Engineer: The target is a bacterial methylmalonyl-CoA mutase, or a portion of it: METKRKPRILIGSIGLDGHELGALIVSRALQDAGMEVVYLGLNLTPDQVVETAIQEDVDIIGISSMSGIHLEALSDLLEDLKKSGAENISVIAGGIIPQEDLKGLEDLGVKGVFPSGSTTSEIINFINKNLLKNHQSA

The starting design is a 63-residue minibinder: PYRLSDALLRRIAERARERLRAMGFKVDGIEVRQEGDRVIVRLRLGEKTMAVIIPPQNWSRYL

Backbone model:
């Protein structure tokens, strides 16, 4: 019965790592582009992110990062999605992400990585393209 | 789960609105409720909406 709905994107940061200003700038750009935003802020645990993503029926989890421990946090997040049967929800990451971590994030299953300097348009375009693919798979 | 008073829920919602307004969001409506251990603030932005969902460890950031 559901007609095509707007993409719903969760935005937050796991642990003490996060830059609220950057996350809110991205959130505003997503909202302006017609997407629905669920903002969780900072200081989250992976299970809190997954629980909220399921409850709010989000399409994508966007994690903002400010440090180099993102691999462990994102690995835990992706494992929790798998355990919850919610692997249809894609994970993207942005912020201060060292270039040497890019391959590790891709290997973990992060669908898109947007380091410092990425434009909000790049993020929006990626989301639109990847939601079309994920929607067809669901 | 711990149930916050209506006064505290309204305070959390107002602080969330203040933060978004400081970022340039034009918030023209706000409602708040608690579901389990989460405070859910739904904001109206003209014809659009946004949710700010606040787990217990973050309540104090909005008080």
């Amino acid at each position: 019965m559901e007609t095509k709905r707007k993409p719903r994107i969760l935005i937050g940061s796991i642990g003490l790592d996060g830059h609220e200003l950057g996350a809110l700038i991205v959130s505003r750009a997503l909202q302006d582009a017609g997407m629905e935003v669920v903002y969780l802020g900072l200081n989250l645990t992976p299970d809190q992110v997954v629980e909220t993503a399921i409850q709010e029926d989000v399409d994508i989890i966007g994690i903002s990062s400010m440090s180099g421990i993102h691999l462990e946090a994102l690995s835990d997040l992706l494992e929790d999605l798998k355990k919850s049967g919610a692997e249809n929800i894609s994970v993207i990451a942005g912020g201060i992400i060292p270039q040497e971590d890019l391959k590790g994030l891709e290997d973990l299953g992060v669908k898109g990585v947007f380091p410092s300097g990425s434009t909000t348009s790049e993020i929006i375009n990626f989301i639109n393209k990847n939601l079309l693919k994920n929607h067809q798979s669901a | 789960p711990y149930r916050l008073s209506d006064a505290l829920l309204r305070r959390i919602a107002e602080r969330a609105r203040e933060r978004l307004r400081a970022m340039g969001f034009k918030v023209d409506g706000i409602e708040v409720r608690q579901e389990g251990d989460r405070v859910i603030v739904r904001l109206r932005l003209g014809e659009k909406t946004m949710a700010v969902i606040i787990p217990p460890q973050n309540w104090s950031r909005y008080l």

How does it sit?

Analyst: The binder's third strand pairs with a target strand through backbone hydrogen bonds to Val37 and Tyr39. Its first helix lies against the target helix bearing Leu24, while its second strand offers arginines to target Glu51 and Glu56. Every structure and binding effect here is computed, not measured.

Engineer: Take the swaps Ile53Met and Pro55Ile. Binder Ile53, in the third strand, touches target Val38, Thr52 and Glu56, and Pro55, just beyond, meets target Leu44.

Analyst: The predicted effect is strongly negative. The candidate has no reliable placement, so neither swap can be singled out.

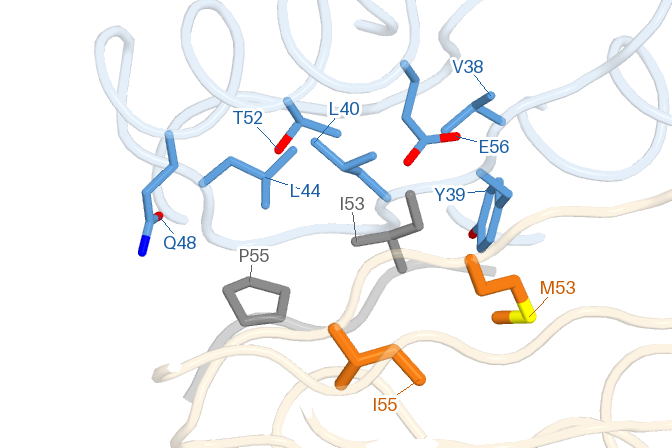
Ile53Met and Pro55Ile overlaid on the earlier pose near target Val38 and Leu44, with old side chains gray, new ones orange and target residues blue. The close-ups each come from a single predicted structure, whose polar contacts are dashed; the text follows the consensus of the predictions, so the two can differ.

Engineer: What about Leu45Phe with Val52Met? Leu45, in the second strand, grazes target Gln31, and Val52 rests on target Tyr39.

Analyst: The pair is predicted to be highly deleterious. Both new side chains engage those same partners, while binder Met50 loses target Val37. Extra bulk may disturb the strand's seating.

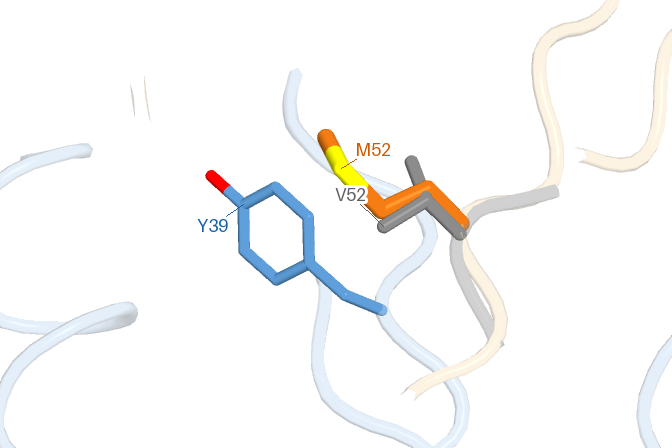
Val52Met beside target Tyr39.

Engineer: And Met50Leu with Ala51Tyr? Both sit on the pairing strand, Met50 against target Val37 and Tyr39, Ala51 against target Val38.

Analyst: They are expected to reduce affinity sharply, and the binder's position becomes uncertain. Tyrosine may be too large there, though the leucine could also contribute.

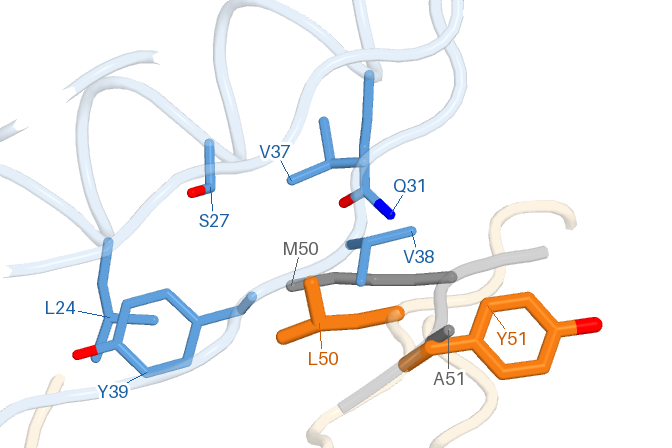
Met50Leu and Ala51Tyr near target Val37, Val38 and Tyr39.

Engineer: Consider Arg42Gln and Thr49Asp. Arg42 forms a salt bridge with target Glu56, and Thr49 brushes target Gln31.

Analyst: This is predicted to destabilize the complex greatly. Gln42 finds no lasting partner, and Asp49 makes a backbone hydrogen bond to target Gln31. Losing the bridge, or adding an acid near target Glu36, could be responsible.

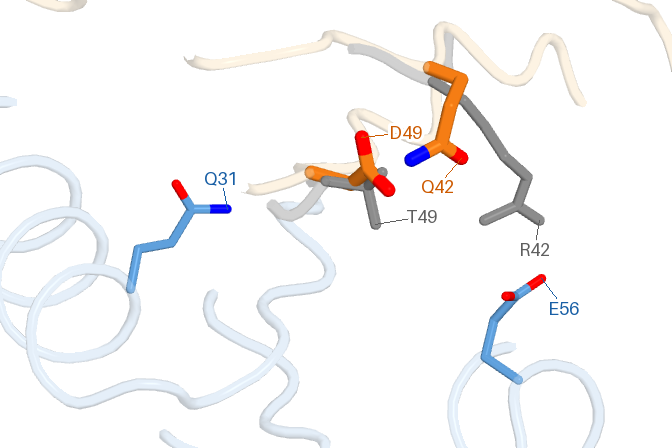
Arg42Gln and Thr49Asp with target Glu56 and Gln31.

Engineer: How about Lys48Met with Ile53Val? Lys48 hydrogen-bonds to the backbone of target Gln31 and Asp32, and Ile53 touches target Val38, Thr52 and Glu56.

Analyst: The predicted effect is positive, and this becomes the parent sequence, the design that further swaps build on. Met48 spreads across target Lys6, Gln31, Gly34, Met35 and Glu36. Val53 keeps the backbone pairing and nestles against target Leu40 and Thr52, while binder Thr49 gains a hydrogen bond to target Glu36. Either swap may improve the fit.

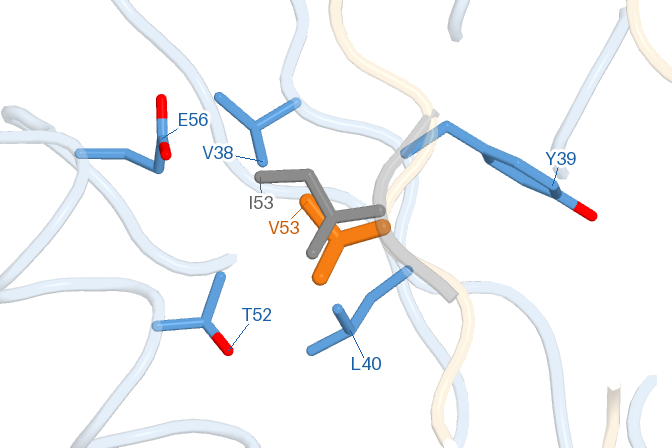
Ile53Val among target Val38, Tyr39, Leu40, Thr52 and Glu56.

Engineer: Then Thr49Ile alone, replacing the threonine that bonds to target Glu36?

Analyst: A large negative effect is predicted, with no dependable binding mode. Isoleucine cannot form that side-chain bond, and its greasy branch may suit this polar spot poorly.

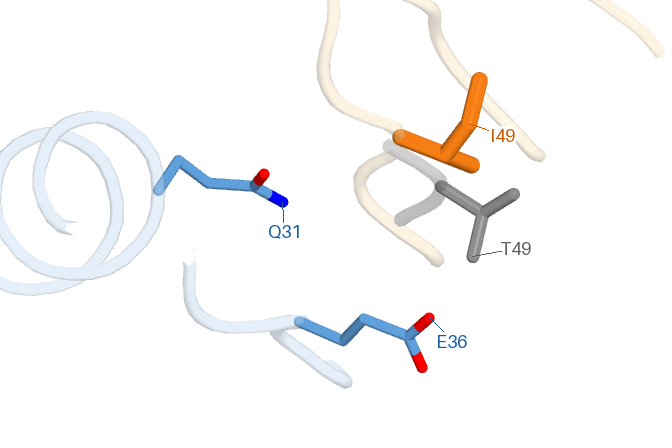
Thr49Ile near target Gln31 and Glu36.

Engineer: What of Pro55Tyr and Asn58Asp? Pro55 contacts target Leu44 and Gln48, while Asn58, in the second helix, bonds to the backbone of target Leu42.

Analyst: Together they are predicted to be neutral, so the parent sequence stays. Tyr55 hydrogen-bonds to target Gln48, Glu51 and Thr52, but Asp58 loses the backbone bond, and binder Asp37 comes near target Glu51, a like charge. Gains and losses may cancel.

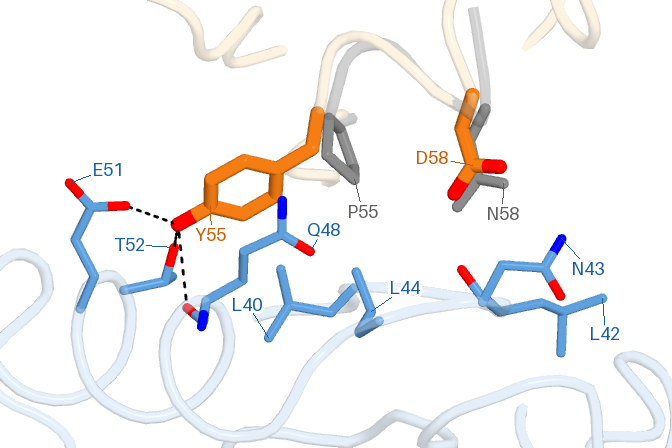
Pro55Tyr and Asn58Asp near target Leu42, Gln48, Glu51 and Thr52.

Engineer: Suppose Val52Ile joins Gln57Met. Val52 lies on target Tyr39, and Gln57 hydrogen-bonds to target Gln48 and the backbone of target Asn43.

Analyst: Affinity is expected to fall steeply, and no convincing pose emerges. Methionine cannot reproduce glutamine's bonds, though the isoleucine may share the blame.

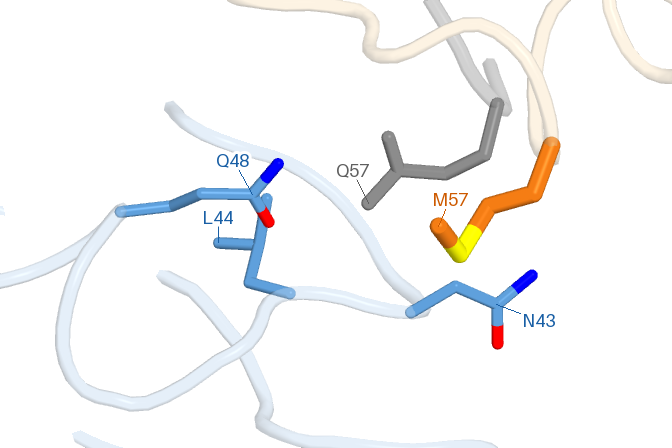
Gln57Met near target Asn43, Leu44 and Gln48.

Engineer: What does Leu20Met do? This first-helix leucine only just reaches target Leu24.

Analyst: It is predicted to stabilize the complex and joins the parent sequence. Met20 settles against target Leu24, probably helped by its longer, flexible chain. Binder Leu45 gains contact with target Gln31, while binder Val52 eases off target Tyr39.

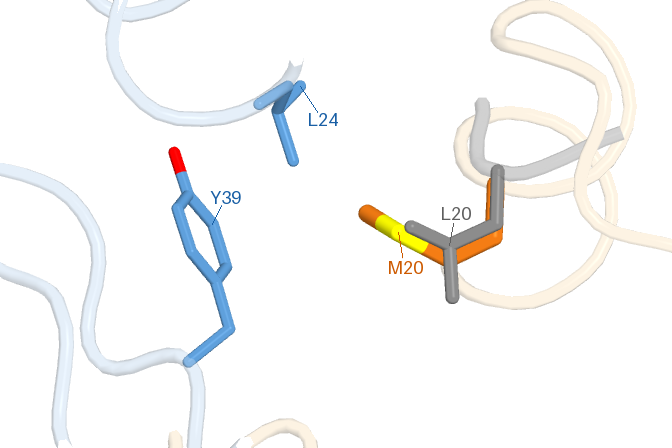
Leu20Met beside target Leu24 and Tyr39.

Engineer: And Met23Leu with Phe25Asp? Met23 covers target Leu21 and Leu24, and Phe25, in the following loop, lies over target Ser27, Arg28 and Gln31.

Analyst: The predicted effect is heavily negative. Leu23 touches target Leu24 and Ile25, but the backbone bond to target Arg28 disappears. Asp25 forms a salt bridge with that arginine, which perhaps cannot replace the ring's broad coverage.

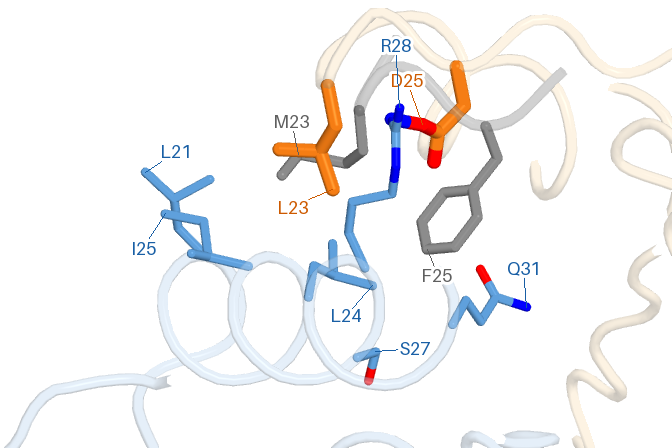
Met23Leu and Phe25Asp near target Leu24, Ile25 and Arg28.

Engineer: How does Met23Val fare, at that same position over target Leu21 and Leu24?

Analyst: It is predicted to be neutral and is not kept. Val23 retains target Leu24 and the backbone bond to target Arg28, suggesting that reaching target Leu21 is dispensable.

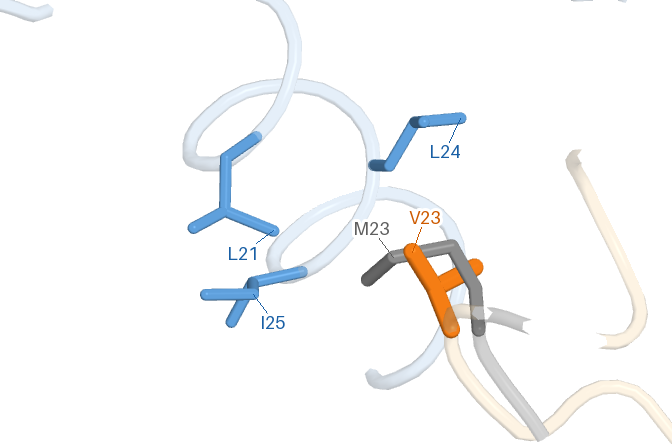
Met23Val near target Leu21, Leu24 and Ile25.

Engineer: Take Met20Ala and Val52Leu. Met20 leans on target Leu24, and Val52 now skims target Tyr39.

Analyst: These are predicted to destabilize the complex severely, leaving its arrangement unresolved. Alanine probably leaves a hydrophobic gap, and leucine might crowd the strand.

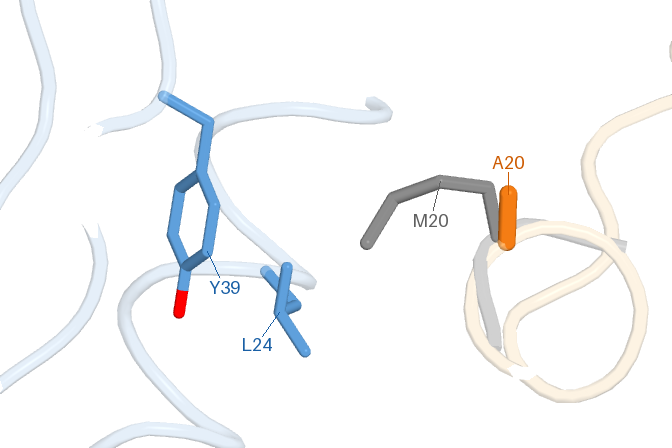
Met20Ala near target Leu24 and Tyr39.

Engineer: What about Val53Arg and Arg61Tyr? Val53 fits against target Leu40 and Thr52, while Arg61, in the second helix, lightly contacts target Glu20 and Leu42.

Analyst: The combination is predicted to be very deleterious, with no trustworthy placement. A long, charged arginine may not fit valine's niche, but the swaps cannot be separated.

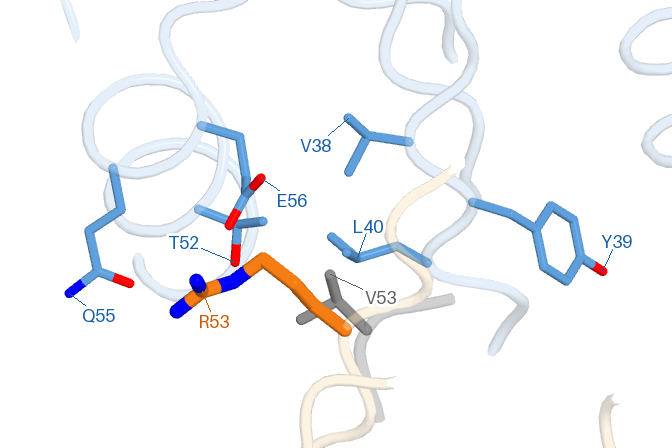
Val53Arg overlaid on the earlier pose near target Leu40, Thr52 and Glu56.

Engineer: And Thr49Lys with Ala51Lys? Thr49 now only grazes target Glu36 and Val37, and Ala51 touches target Val38.

Analyst: They are expected to reduce affinity substantially. Lys49 makes little contact. Lys51 keeps the strand pairing and bridges to target Glu56, but binder Arg42 loses its own bridge there, so the two may compete.

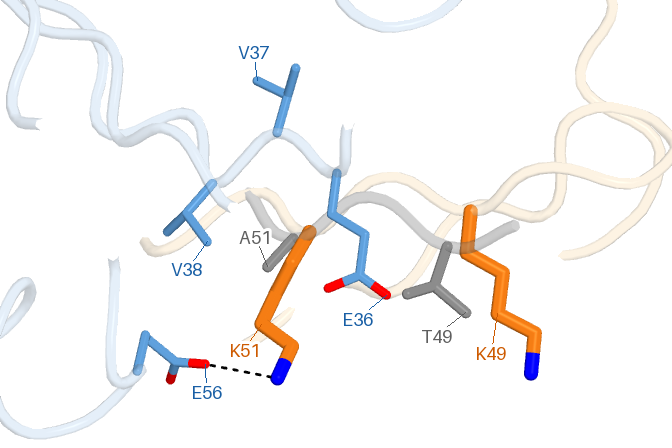
Thr49Lys and Ala51Lys near target Glu36, Val38 and Glu56.

Engineer: Consider Ala51Thr and Pro55Leu. Ala51 sits against target Val38, and Pro55 now hardly reaches target Leu44 and Gln48.

Analyst: This candidate is expected to enhance affinity and becomes the parent sequence. Thr51 preserves the pairing and the Val38 contact, and Leu55 rests against target Gln48. Threonine's preference for strands or leucine's reach could explain it, despite binder Arg42 nearing target Arg8.

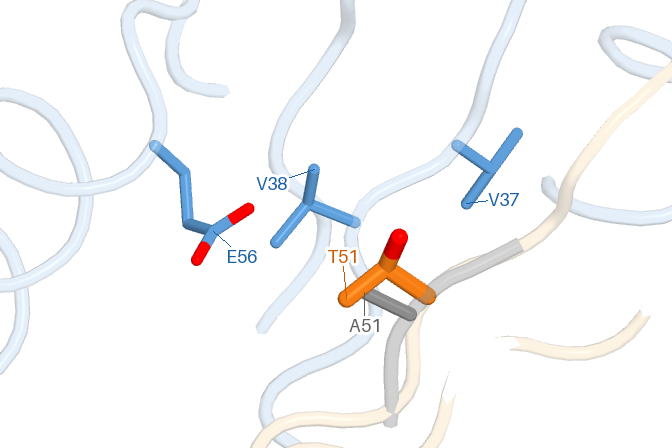
Ala51Thr beside target Val37, Val38 and Glu56.

Engineer: What happens with Arg38His and Val52Trp? Arg38, in the second strand, bridges to target Glu51 and hydrogen-bonds to target Thr52 and the backbone of target Gln48. Val52 brushes target Tyr39.

Analyst: The predicted effect is markedly negative. His38 trades that network for a bond to target Gln55. Trp52 contacts target Tyr39, but binder Met20 loses both that tyrosine and target Leu24, possibly through crowding.

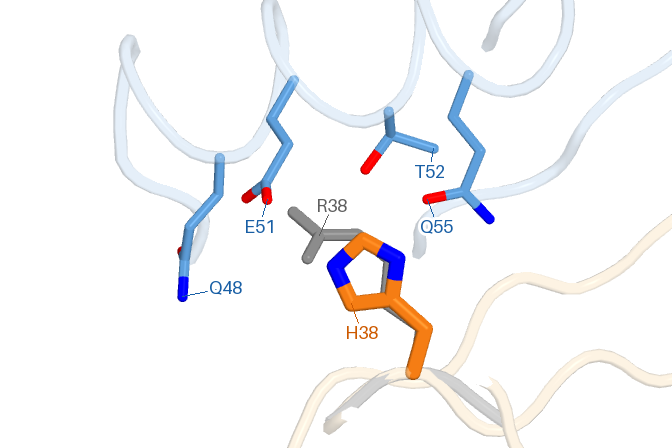
Arg38His near target Gln48, Glu51, Thr52 and Gln55.

Engineer: And Thr49His, where threonine makes glancing contact with target Gln31, Glu36 and Val37?

Analyst: No real change is predicted, so threonine stays. Histidine touches the same residues as faintly, though binder Arg42 loses its salt bridge. Polarity may matter more here than any particular bond.

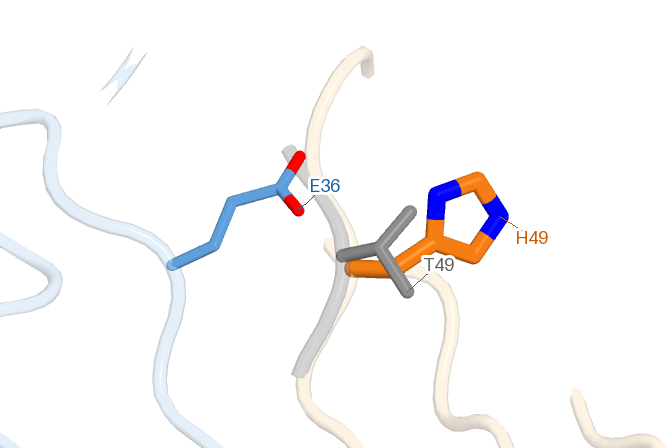
Thr49His beside target Glu36.

Engineer: What about Arg38Tyr, replacing the arginine that holds target Gln48, Glu51 and Thr52?

Analyst: It is predicted to be deleterious. Tyr38 touches and hydrogen-bonds to target Glu51, but the salt bridge and other bonds vanish. Arginine's charge and multiple donors seem better suited.

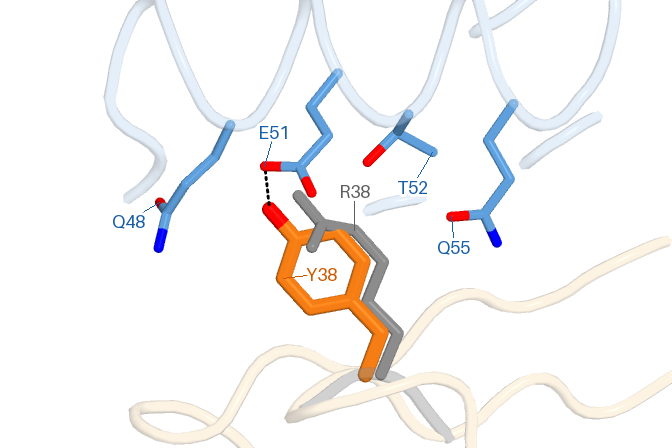
Arg38Tyr near target Gln48, Glu51, Thr52 and Gln55.

Engineer: Which design is best overall?

Analyst: The one carrying Leu20Met, Lys48Met, Ala51Thr, Ile53Val and Pro55Leu, which has a confidently modelled interface and is predicted to bind far better than the start: PYRLSDALLRRIAERARERMRAMGFKVDGIEVRQEGDRVIVRLRLGEMTMTVVILPQNWSRYL

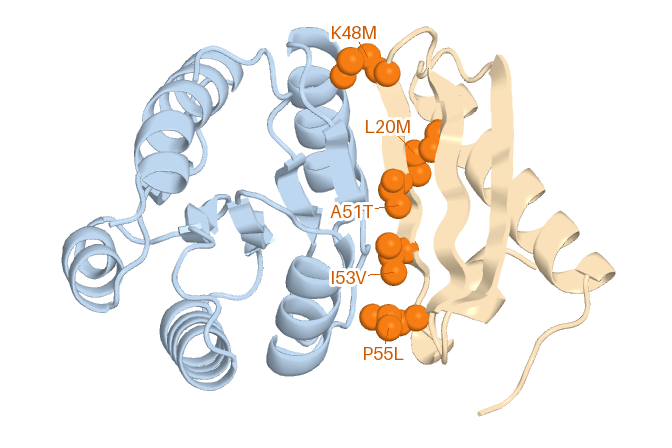
The final complex, target pale blue and binder pale orange, with side chains that differ from the start as orange spheres.

Engineer: So what does this target want from a binder?

Analyst: The predictions favor a strand paired with target Val37 and Tyr39, carrying compact side chains at binder positions 51 and 53, with methionines at 48 and 50 and leucine at 55, though these are only tested in combinations. Beside it, they favor hydrophobic cover for target Leu24, from methionine at 20 and methionine or valine at 23, with Phe25 alongside.

Around the edges, the predictions favor Arg38 facing target Glu51 and a polar residue, threonine or histidine, at 49. The best design also keeps hydrogen bonds from binder Gln57 and Asn58, and salt bridges from binder Arg19 and Arg61 to target Glu20 and from Arg42 to target Glu56.

They argue against isoleucine at 49 and tyrosine at 38. Long or bulky residues at 51 and 53, anything larger than valine at 52, and charges at 25 or 49 also look risky, although each appears only alongside another swap.